# Reshaping a minibinder against a glyoxalase-like protein

The target was a glyoxalase-like domain-containing protein from the Terrabacteria group.

Target sequence: MSRPTINFASVTLDCPNQEALADFYTELLGWNKQRFDEEWLAVISPDEHICLLFQETEDYIQPVWPNEKGKQQQMTHLDFASTPNEKEAVKSHALACGATLASVQYSQDYTIFIDPVGHPFCISFFG

Starting binder sequence: MLELVREYVAQLGLGPILRQLAIRWLLHVAARYGITEDEMREVFRRAREAAARGEYDSRLDAALAKVNELMRRKRASTGMKPSRRRQ

Modelled complex:
């Protein structure tokens, strides 16, 4: 019996303002923003392998990372990839788009950023 | 409803991710606003006609415009407001 087919579709990020966060990822990644209606907003890679969705959440509480007891925990973490020779340009670009550097870094081979609404994400430089 | 939506979305020339997202969106909208298969066929027909007349930059844009128009009419008749959560 073969494994049933389940394909990846999308990741949804909670946020206080869909448009603002979608604009951040559109600028960061150079991807295509697609709005369907007042609720459905997507940022889609040009090769259409990855889709980000954005869920506006009433009373949004920004996650705290690294984790702190009693504070909103970050649950899901995005990873992006780049090449070693673009590391400084990528860091400058991410900061210019509105990301900040996480207070904790573990390796020279990837950098941990915080997006404008508190989601941590990594960019790796092994490519 | 699924087959109707899948057949229409196949005509839009979309890549696989955008095609799947469009199908999910249309099914969600149909369920949320009580859009019947007959109403959905009619809005798809109007979207095709608008696209054929060159009223929009793409077939997807025509579909978005006409479906959102139907959604607005349904909201007005029921008092329903946009949800802040997706399914």
């Amino acid at each position: 019996m073969s494994r049933p087919t389940i394909n990846f579709a999308s990741v949804t990020l909670d946020c206080p303002n869909q448009e603002a966060l979608a604009d951040f990822y559109t600028e960061l990644l150079g991807w295509n923003k697609q709005r369907f209606d007042e609720e459905w907003l997507a940022v889609i890679s040009p090769d259409e392998h990855i889709c980000l969705l954005f869920q506006e959440t009433e009373d949004y509480i920004q996650p705290v990372w690294p984790n702190e007891k009693g504070k909103q925990q970050q649950m899901t973490h995005l990873d992006f990839a780049s090449t070693p020779n673009e590391k400084e340009a990528v860091k400058s670009h991410a900061l210019a788009c509105g990301a900040t550097l996480a207070s904790v870094q573990y390796s020279q081979d990837y950098t941990i950023f915080i997006d404008p609404v508190g989601h941590p994400f990594c960019i790796s430089f092994f490519g | 409803m699924l087959e109707l939506v899948r057949e229409y979305v196949a005509q839009l020339g979309l890549g696989p991710i955008l095609r799947q997202l469009a199908i999910r969106w249309l099914l969600h909208v149909a369920a949320r606003y009580g859009i019947t298969e007959d109403e959905m066929r009619e809005v798809f027909r109007r979207a095709r006609e608008a696209a054929a007349r060159g009223e929009y930059d793409s077939r997807l844009d025509a579909a978005l415009a006409k479906v959102n128009e139907l959604m607005r009419r349904k909201r007005a008749s029921t008092g329903m407001k946009p949800s802040r959560r997706r399914q």

All structures and outcomes described here were computed predictions, not laboratory measurements.

## Around the target's F36 and D37

The first step, M71K, was predicted to improve binding relative to the starting design. In the binder's fourth helix, M71 had rested against the target's D37, an uncharged side chain beside a carboxylate. Lysine offered a similar reach with a positive tip, and it formed salt bridges with the target's D37 and E38. That charge pairing probably explained the gain. The variant became the parent, meaning the best design so far and the base for further mutations.

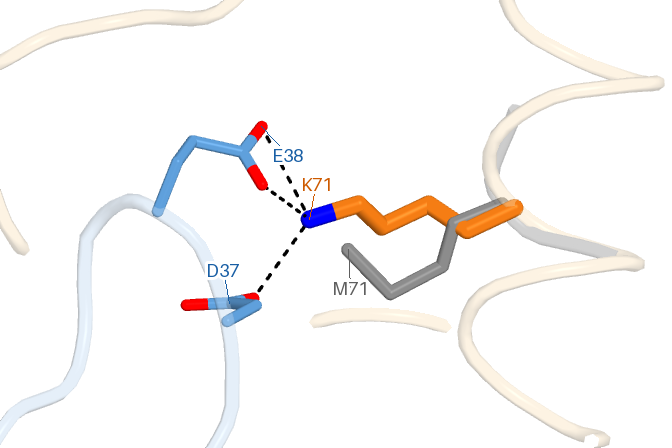
M71K beside the target's D37 and E38, with the old side chain in gray, the new one in orange and target residues in blue. Here and below, any dashes link polar atoms that lie close in one sampled model; the text follows the consensus of the predictions, so the two can differ.

Against this parent, W25Y was predicted to leave a poorer binder. From the binder's second helix, W25 had packed against the target's F36, D37 and W40 and hydrogen-bonded to D37. Tyrosine kept these interactions, although the binder's L18 lost touch with F36. The smaller ring may have covered this aromatic patch less fully, even with the same partners. Tryptophan stayed.

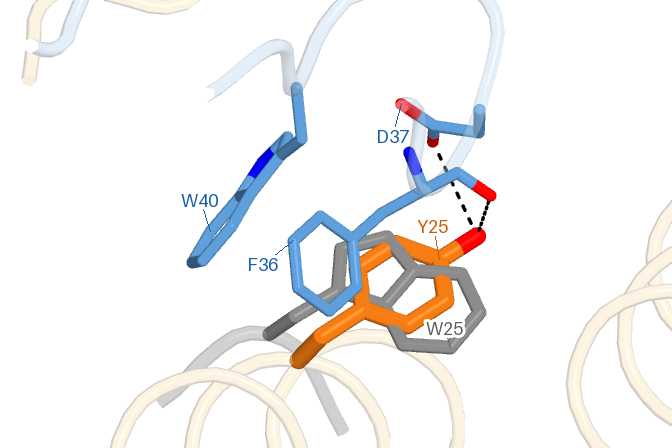
W25Y with the target's F36, D37 and W40.

The L64I form performed on a par with the parent in the predictions. Leucine and isoleucine at this site in the binder's fourth helix both lay against the target's F36. They differ in branching but share size and hydrophobicity, and the phenyl ring seemed to accept either. The parent was left as it was.

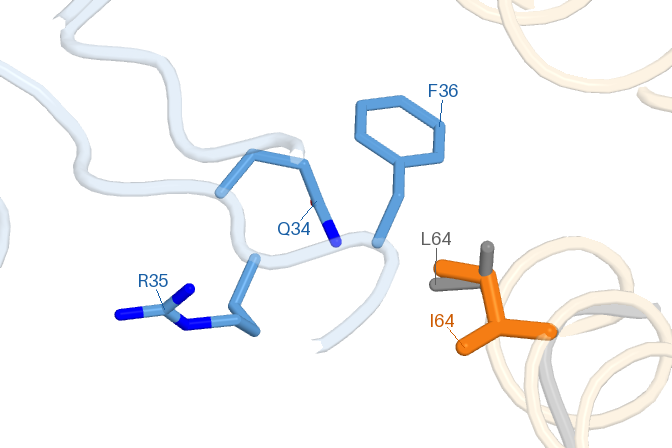
L64I next to the target's Q34, R35 and F36.

The next step, S83A, did essentially nothing to predicted binding. In the binder's C-terminal tail, S83 had made a hydrogen bond, involving backbone, with the target's E39, whereas alanine only grazed that residue. A bond made from a presumably mobile, water-exposed loop may have been worth little. The mutation was not kept.

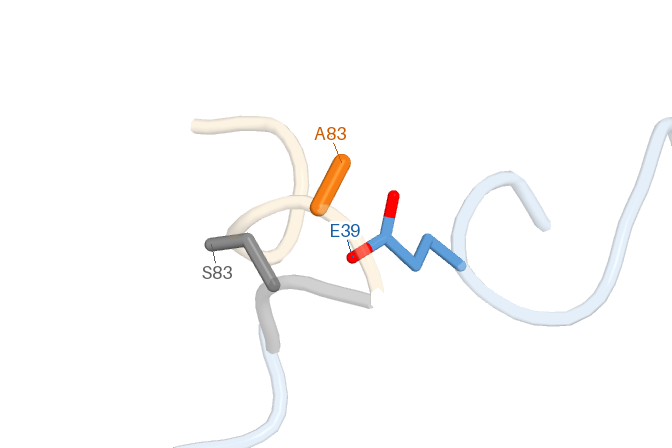
S83A near the target's E39, with the old binder laid onto the new pose.

Together, K71Y and S83Y were predicted to make a far poorer binder. The binder's Y71 leaned on the target's D37 but lacked lysine's salt bridges to D37 and E38, while Y83 retained the backbone hydrogen bond to E39. Elsewhere, the binder's N68 gained contact with the target's D37, and its I17 parted from the target's C51. Removing a positive charge from an acidic patch was the likeliest cause, though neither mutation was tried alone. Both were dropped.

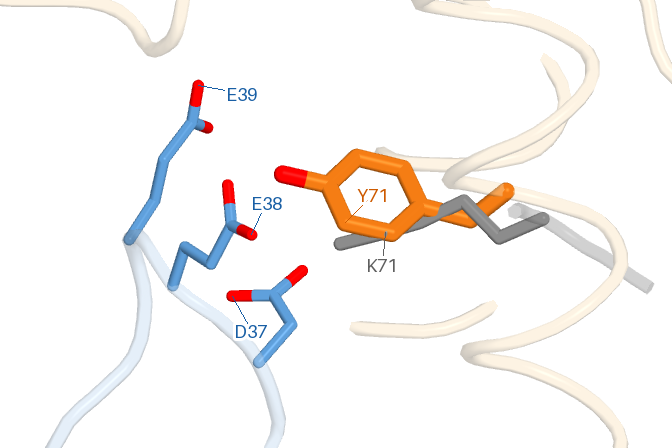
K71Y facing the target's D37, E38 and E39.

The form carrying L64D and K71R also performed far worse than the parent in the calculations. The binder's L64 had covered the target's F36, and K71 had paired with the target's D37 and E38, but the variant could not be placed reliably enough to read new contacts. Arginine preserved the positive charge, whereas aspartate put a carboxylate where a hydrophobic side chain had met a ring. That made L64D the more natural suspect, without isolating it. Neither was carried forward.

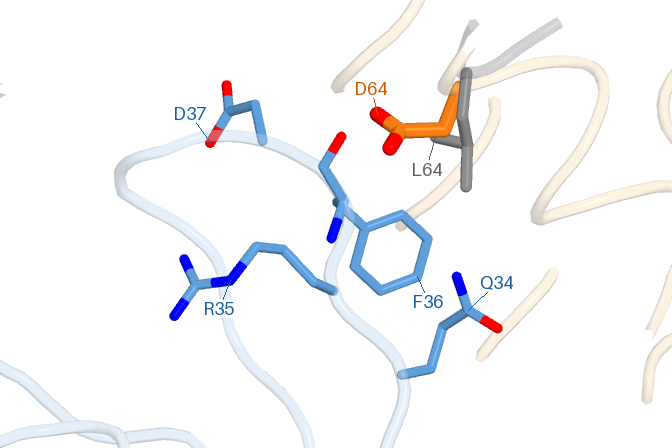
L64D with the target's Q34, R35, F36 and D37.

## The binder's tail and the face of the target's strands

R84K had essentially no effect on modelled binding. In the binder's tail, R84 had only brushed the target's E38, E39, Q55 and E56. Lysine formed a salt bridge with E56, but the bridge between the binder's R32 and the target's E39 disappeared. The changes may have cancelled, or such exposed pairs may have contributed little to begin with. The parent kept arginine.

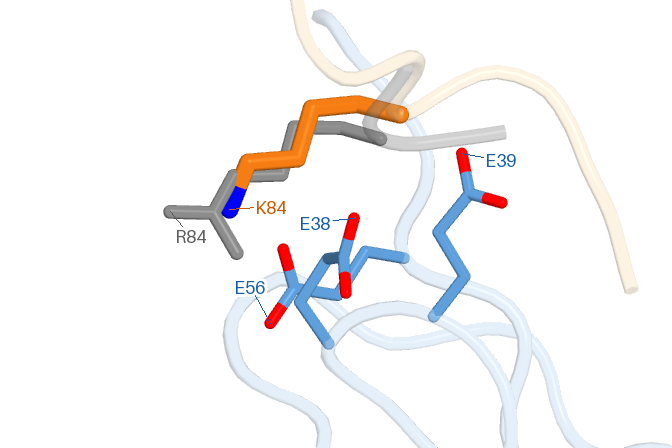
R84K among the target's E38, E39 and E56.

L21K was predicted to leave the binder weaker than the parent. In the second helix, L21 had nestled against the target's F36 and L53. Lysine instead touched the target's A9, F36 and C51 and hydrogen-bonded to S10. The binder's Q87 also reached the target's L53, and its R32 lost the salt bridge to E39. The new contacts probably could not repay the cost of drawing a charge out of water into a largely nonpolar site. Leucine was retained.

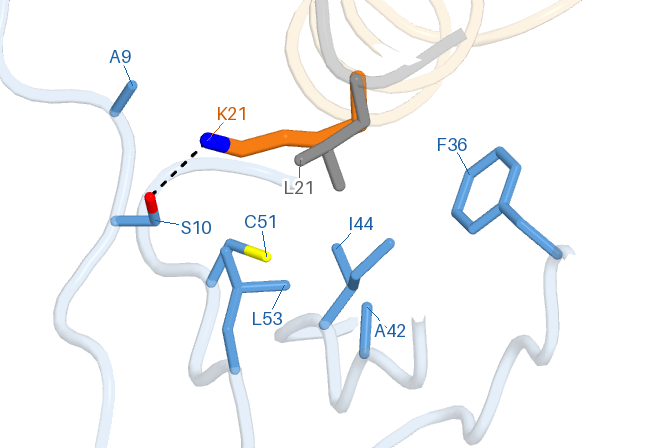
L21K surrounded by the target's A9, S10, F36, A42, I44, C51 and L53.

With L26M and L64I combined, the binder was computed to perform better than the parent. Position 26, in its second helix, had no lasting contact with the target as either leucine or methionine. I64 lay on the target's F36 as leucine had, and the binder's L18 lost its contact with that ring. These contacts did not explain the gain. Because L64I alone had been neutral, the benefit presumably came from L26M or from the pair, perhaps through packing within the binder. Both mutations joined M71K in the new parent.

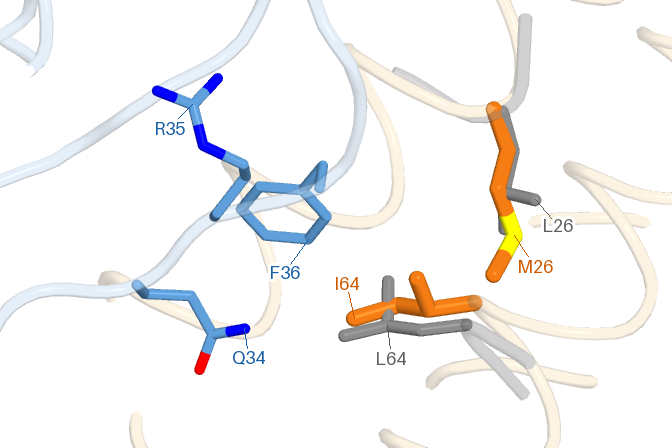
L64I and L26M, shown with the target's Q34, R35 and F36.

Tried again on this parent, R84K once more did essentially nothing to predicted binding. Here the binder's R84 had no consistent partner on the target, while lysine made a backbone hydrogen bond with the target's E39 and a salt bridge with E56. Added polar contacts without a benefit strengthened the impression that the tail contributed little. The mutation was again set aside.

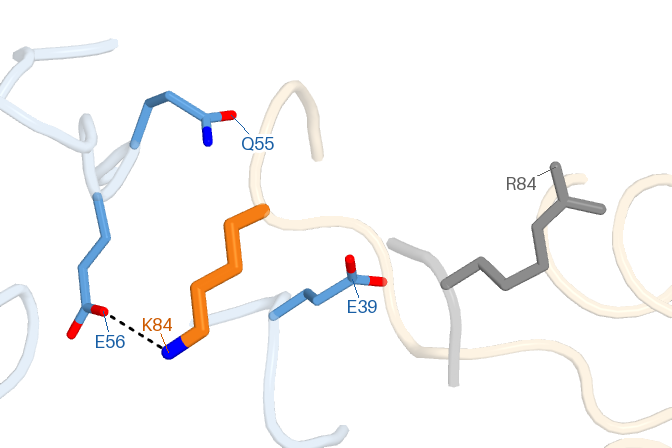
R84K with the target's E39, Q55 and E56, the old binder superimposed on the new pose.

## The aromatic patch and its outskirts

Against the parent, A22R was expected to give a far poorer binder. A22, in the binder's second helix, had sat just within reach of the target's F36. The arginine variant yielded no trustworthy bound arrangement, so its contacts were unknown. A plausible reading was that a long, charged side chain could not fit where a methyl group had let the helix approach the target. Alanine stayed.

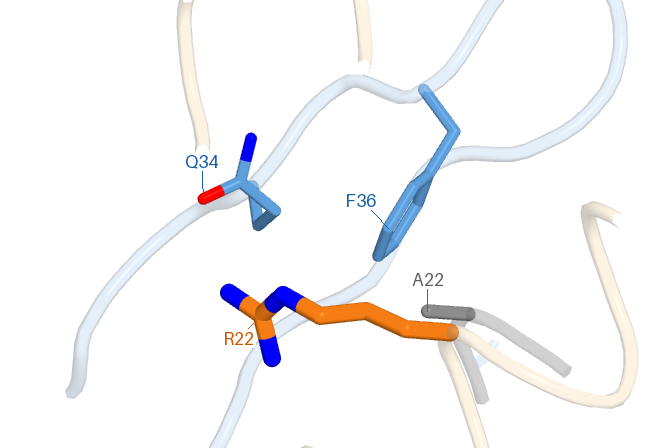
A22R close to the target's Q34 and F36.

The W25F form was predicted to perform worse than the parent and was discarded. Phenylalanine still met the target's F36, D37 and W40 but could not donate tryptophan's hydrogen bond to D37. The binder's L21 also lost contact with the target's W40, while its I17 picked up the target's A9. Since tyrosine had kept the hydrogen bond and still fallen short, that bond could not explain both results. The size and shape of the indole ring probably mattered as well.

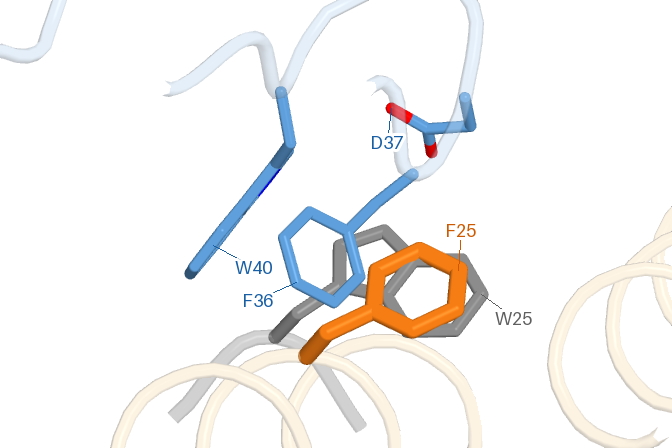
W25F against the target's F36, D37 and W40.

R59P made essentially no difference to computed binding. Neither arginine nor proline at this position in the binder's fourth helix held any steady contact with the target. Proline often disrupts helices, but any local distortion here apparently did not matter to the interface. The parent was unchanged.

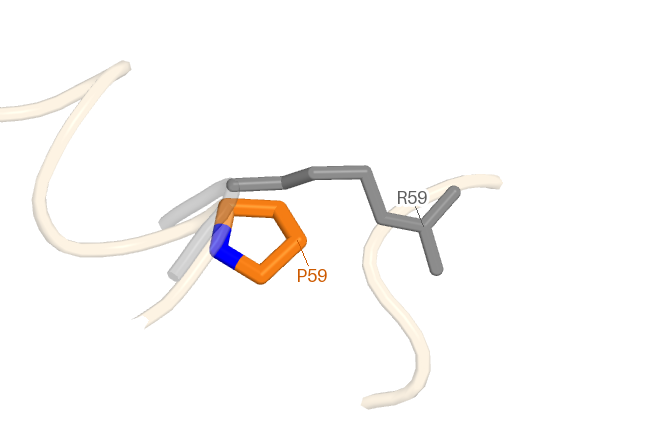
R59P in the binder, with no target residue near enough to be drawn.

R85K was likewise predicted to leave binding about where it was. The binder's R85 had skimmed the target's E39, whereas lysine settled against Q55, and the binder's A22 came into closer contact with the target's F36. As at positions 83 and 84, a modest change in the tail seemed to shuffle contacts of little value. It was not adopted.

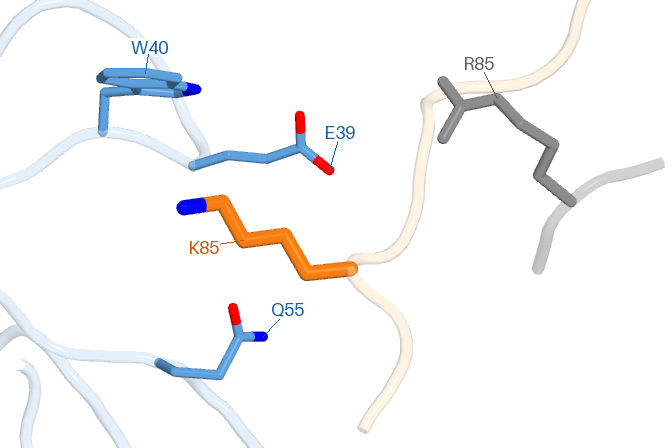
R85K near the target's E39, W40 and Q55, with the old binder overlaid on the new pose.

## The target's E48 loop and the binder's framework

The I17A form performed far better than the parent in the predictions. Near the start of the binder's second helix, I17 had packed against the target's I44, E48 and C51, with a backbone hydrogen bond to E48. Alanine instead lay against the target's A9, H49 and I50, and both A17 and the neighboring L18 now bonded to E48 backbone to backbone. L18 gave up its earlier bond to E48 and its contact with the target's Q34.

The binder's G15 also gained a backbone hydrogen bond to the target's E48, and its P16 met the target's H49. Removing bulk probably let the helix tip sit closer to this loop, where the unpaired amide groups of a helix's first turn could find a partner. I17A was carried into the new parent.

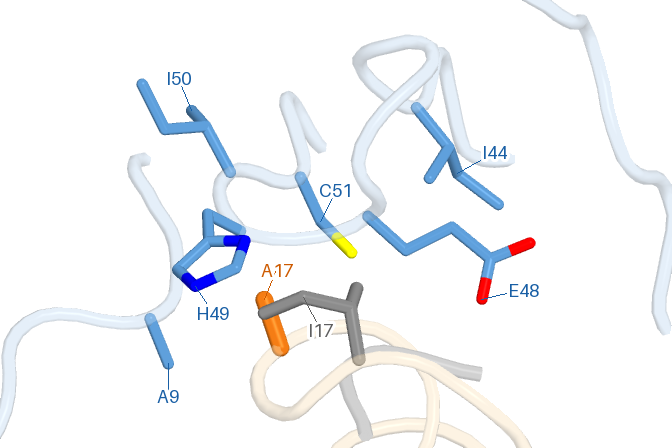
I17A with the target's A9, I44, E48, H49, I50 and C51.

Relative to that parent, V43A did essentially nothing to predicted binding. Neither valine nor alanine at this site in the binder's third helix engaged the target consistently, so trimming it presumably left the binding surface much as it was. Valine was kept.

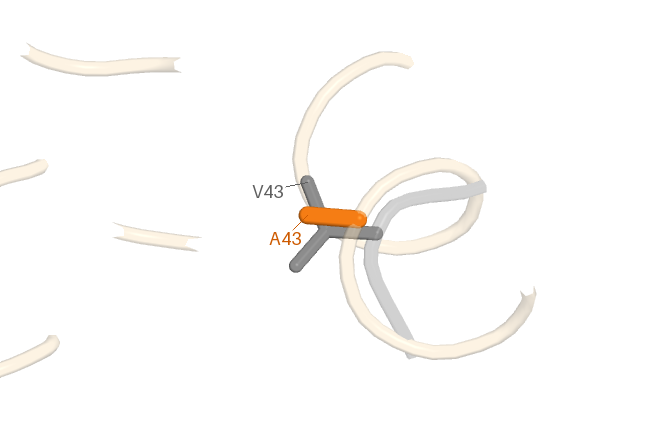
V43A in the binder, with no target residue within drawing range.

## The whole interface

The best design overall carried I17A, L26M, L64I and M71K. It was predicted to bind far better than the starting design, and its interface was modelled with confidence.

Final binder sequence: MLELVREYVAQLGLGPALRQLAIRWMLHVAARYGITEDEMREVFRRAREAAARGEYDSRLDAAIAKVNELKRRKRASTGMKPSRRRQ

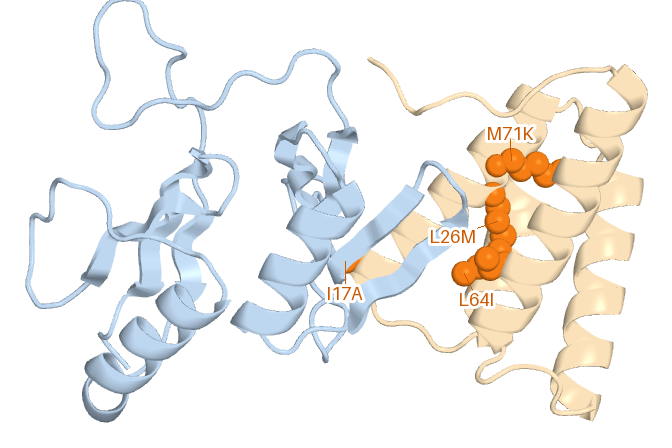
The final complex, with the target in pale blue, the binder in pale orange and side chains that differ from the start as orange spheres.

The predictions favored a binder that covered the target's F36, W40 and nearby strand residues with nonpolar and aromatic side chains. That meant tryptophan at binder position 25, which also bonded to the target's D37, leucine at 21, and leucine or isoleucine at 64. Methionine at 26 was favored alongside I64, for no reason visible at the interface. The binder's R24 and H28 also lay against the target's W40, and its D61 and N68 hydrogen-bonded to the target's Q34 and the F36 backbone, respectively, though these positions were never varied.

Around that patch, the predictions favored a positive side chain at binder position 71, where lysine paired with the target's D37 and E38, and a small one at 17, where alanine accompanied backbone bonding to the target's E48 loop. They disfavored smaller rings at binder position 25, lysine at 21 and bulky arginine at 22. Less certainly, since the evidence came from paired mutations, they argued against an acid at 64 or losing the charge at 71. Extra polar contacts from the binder's tail brought no predicted benefit.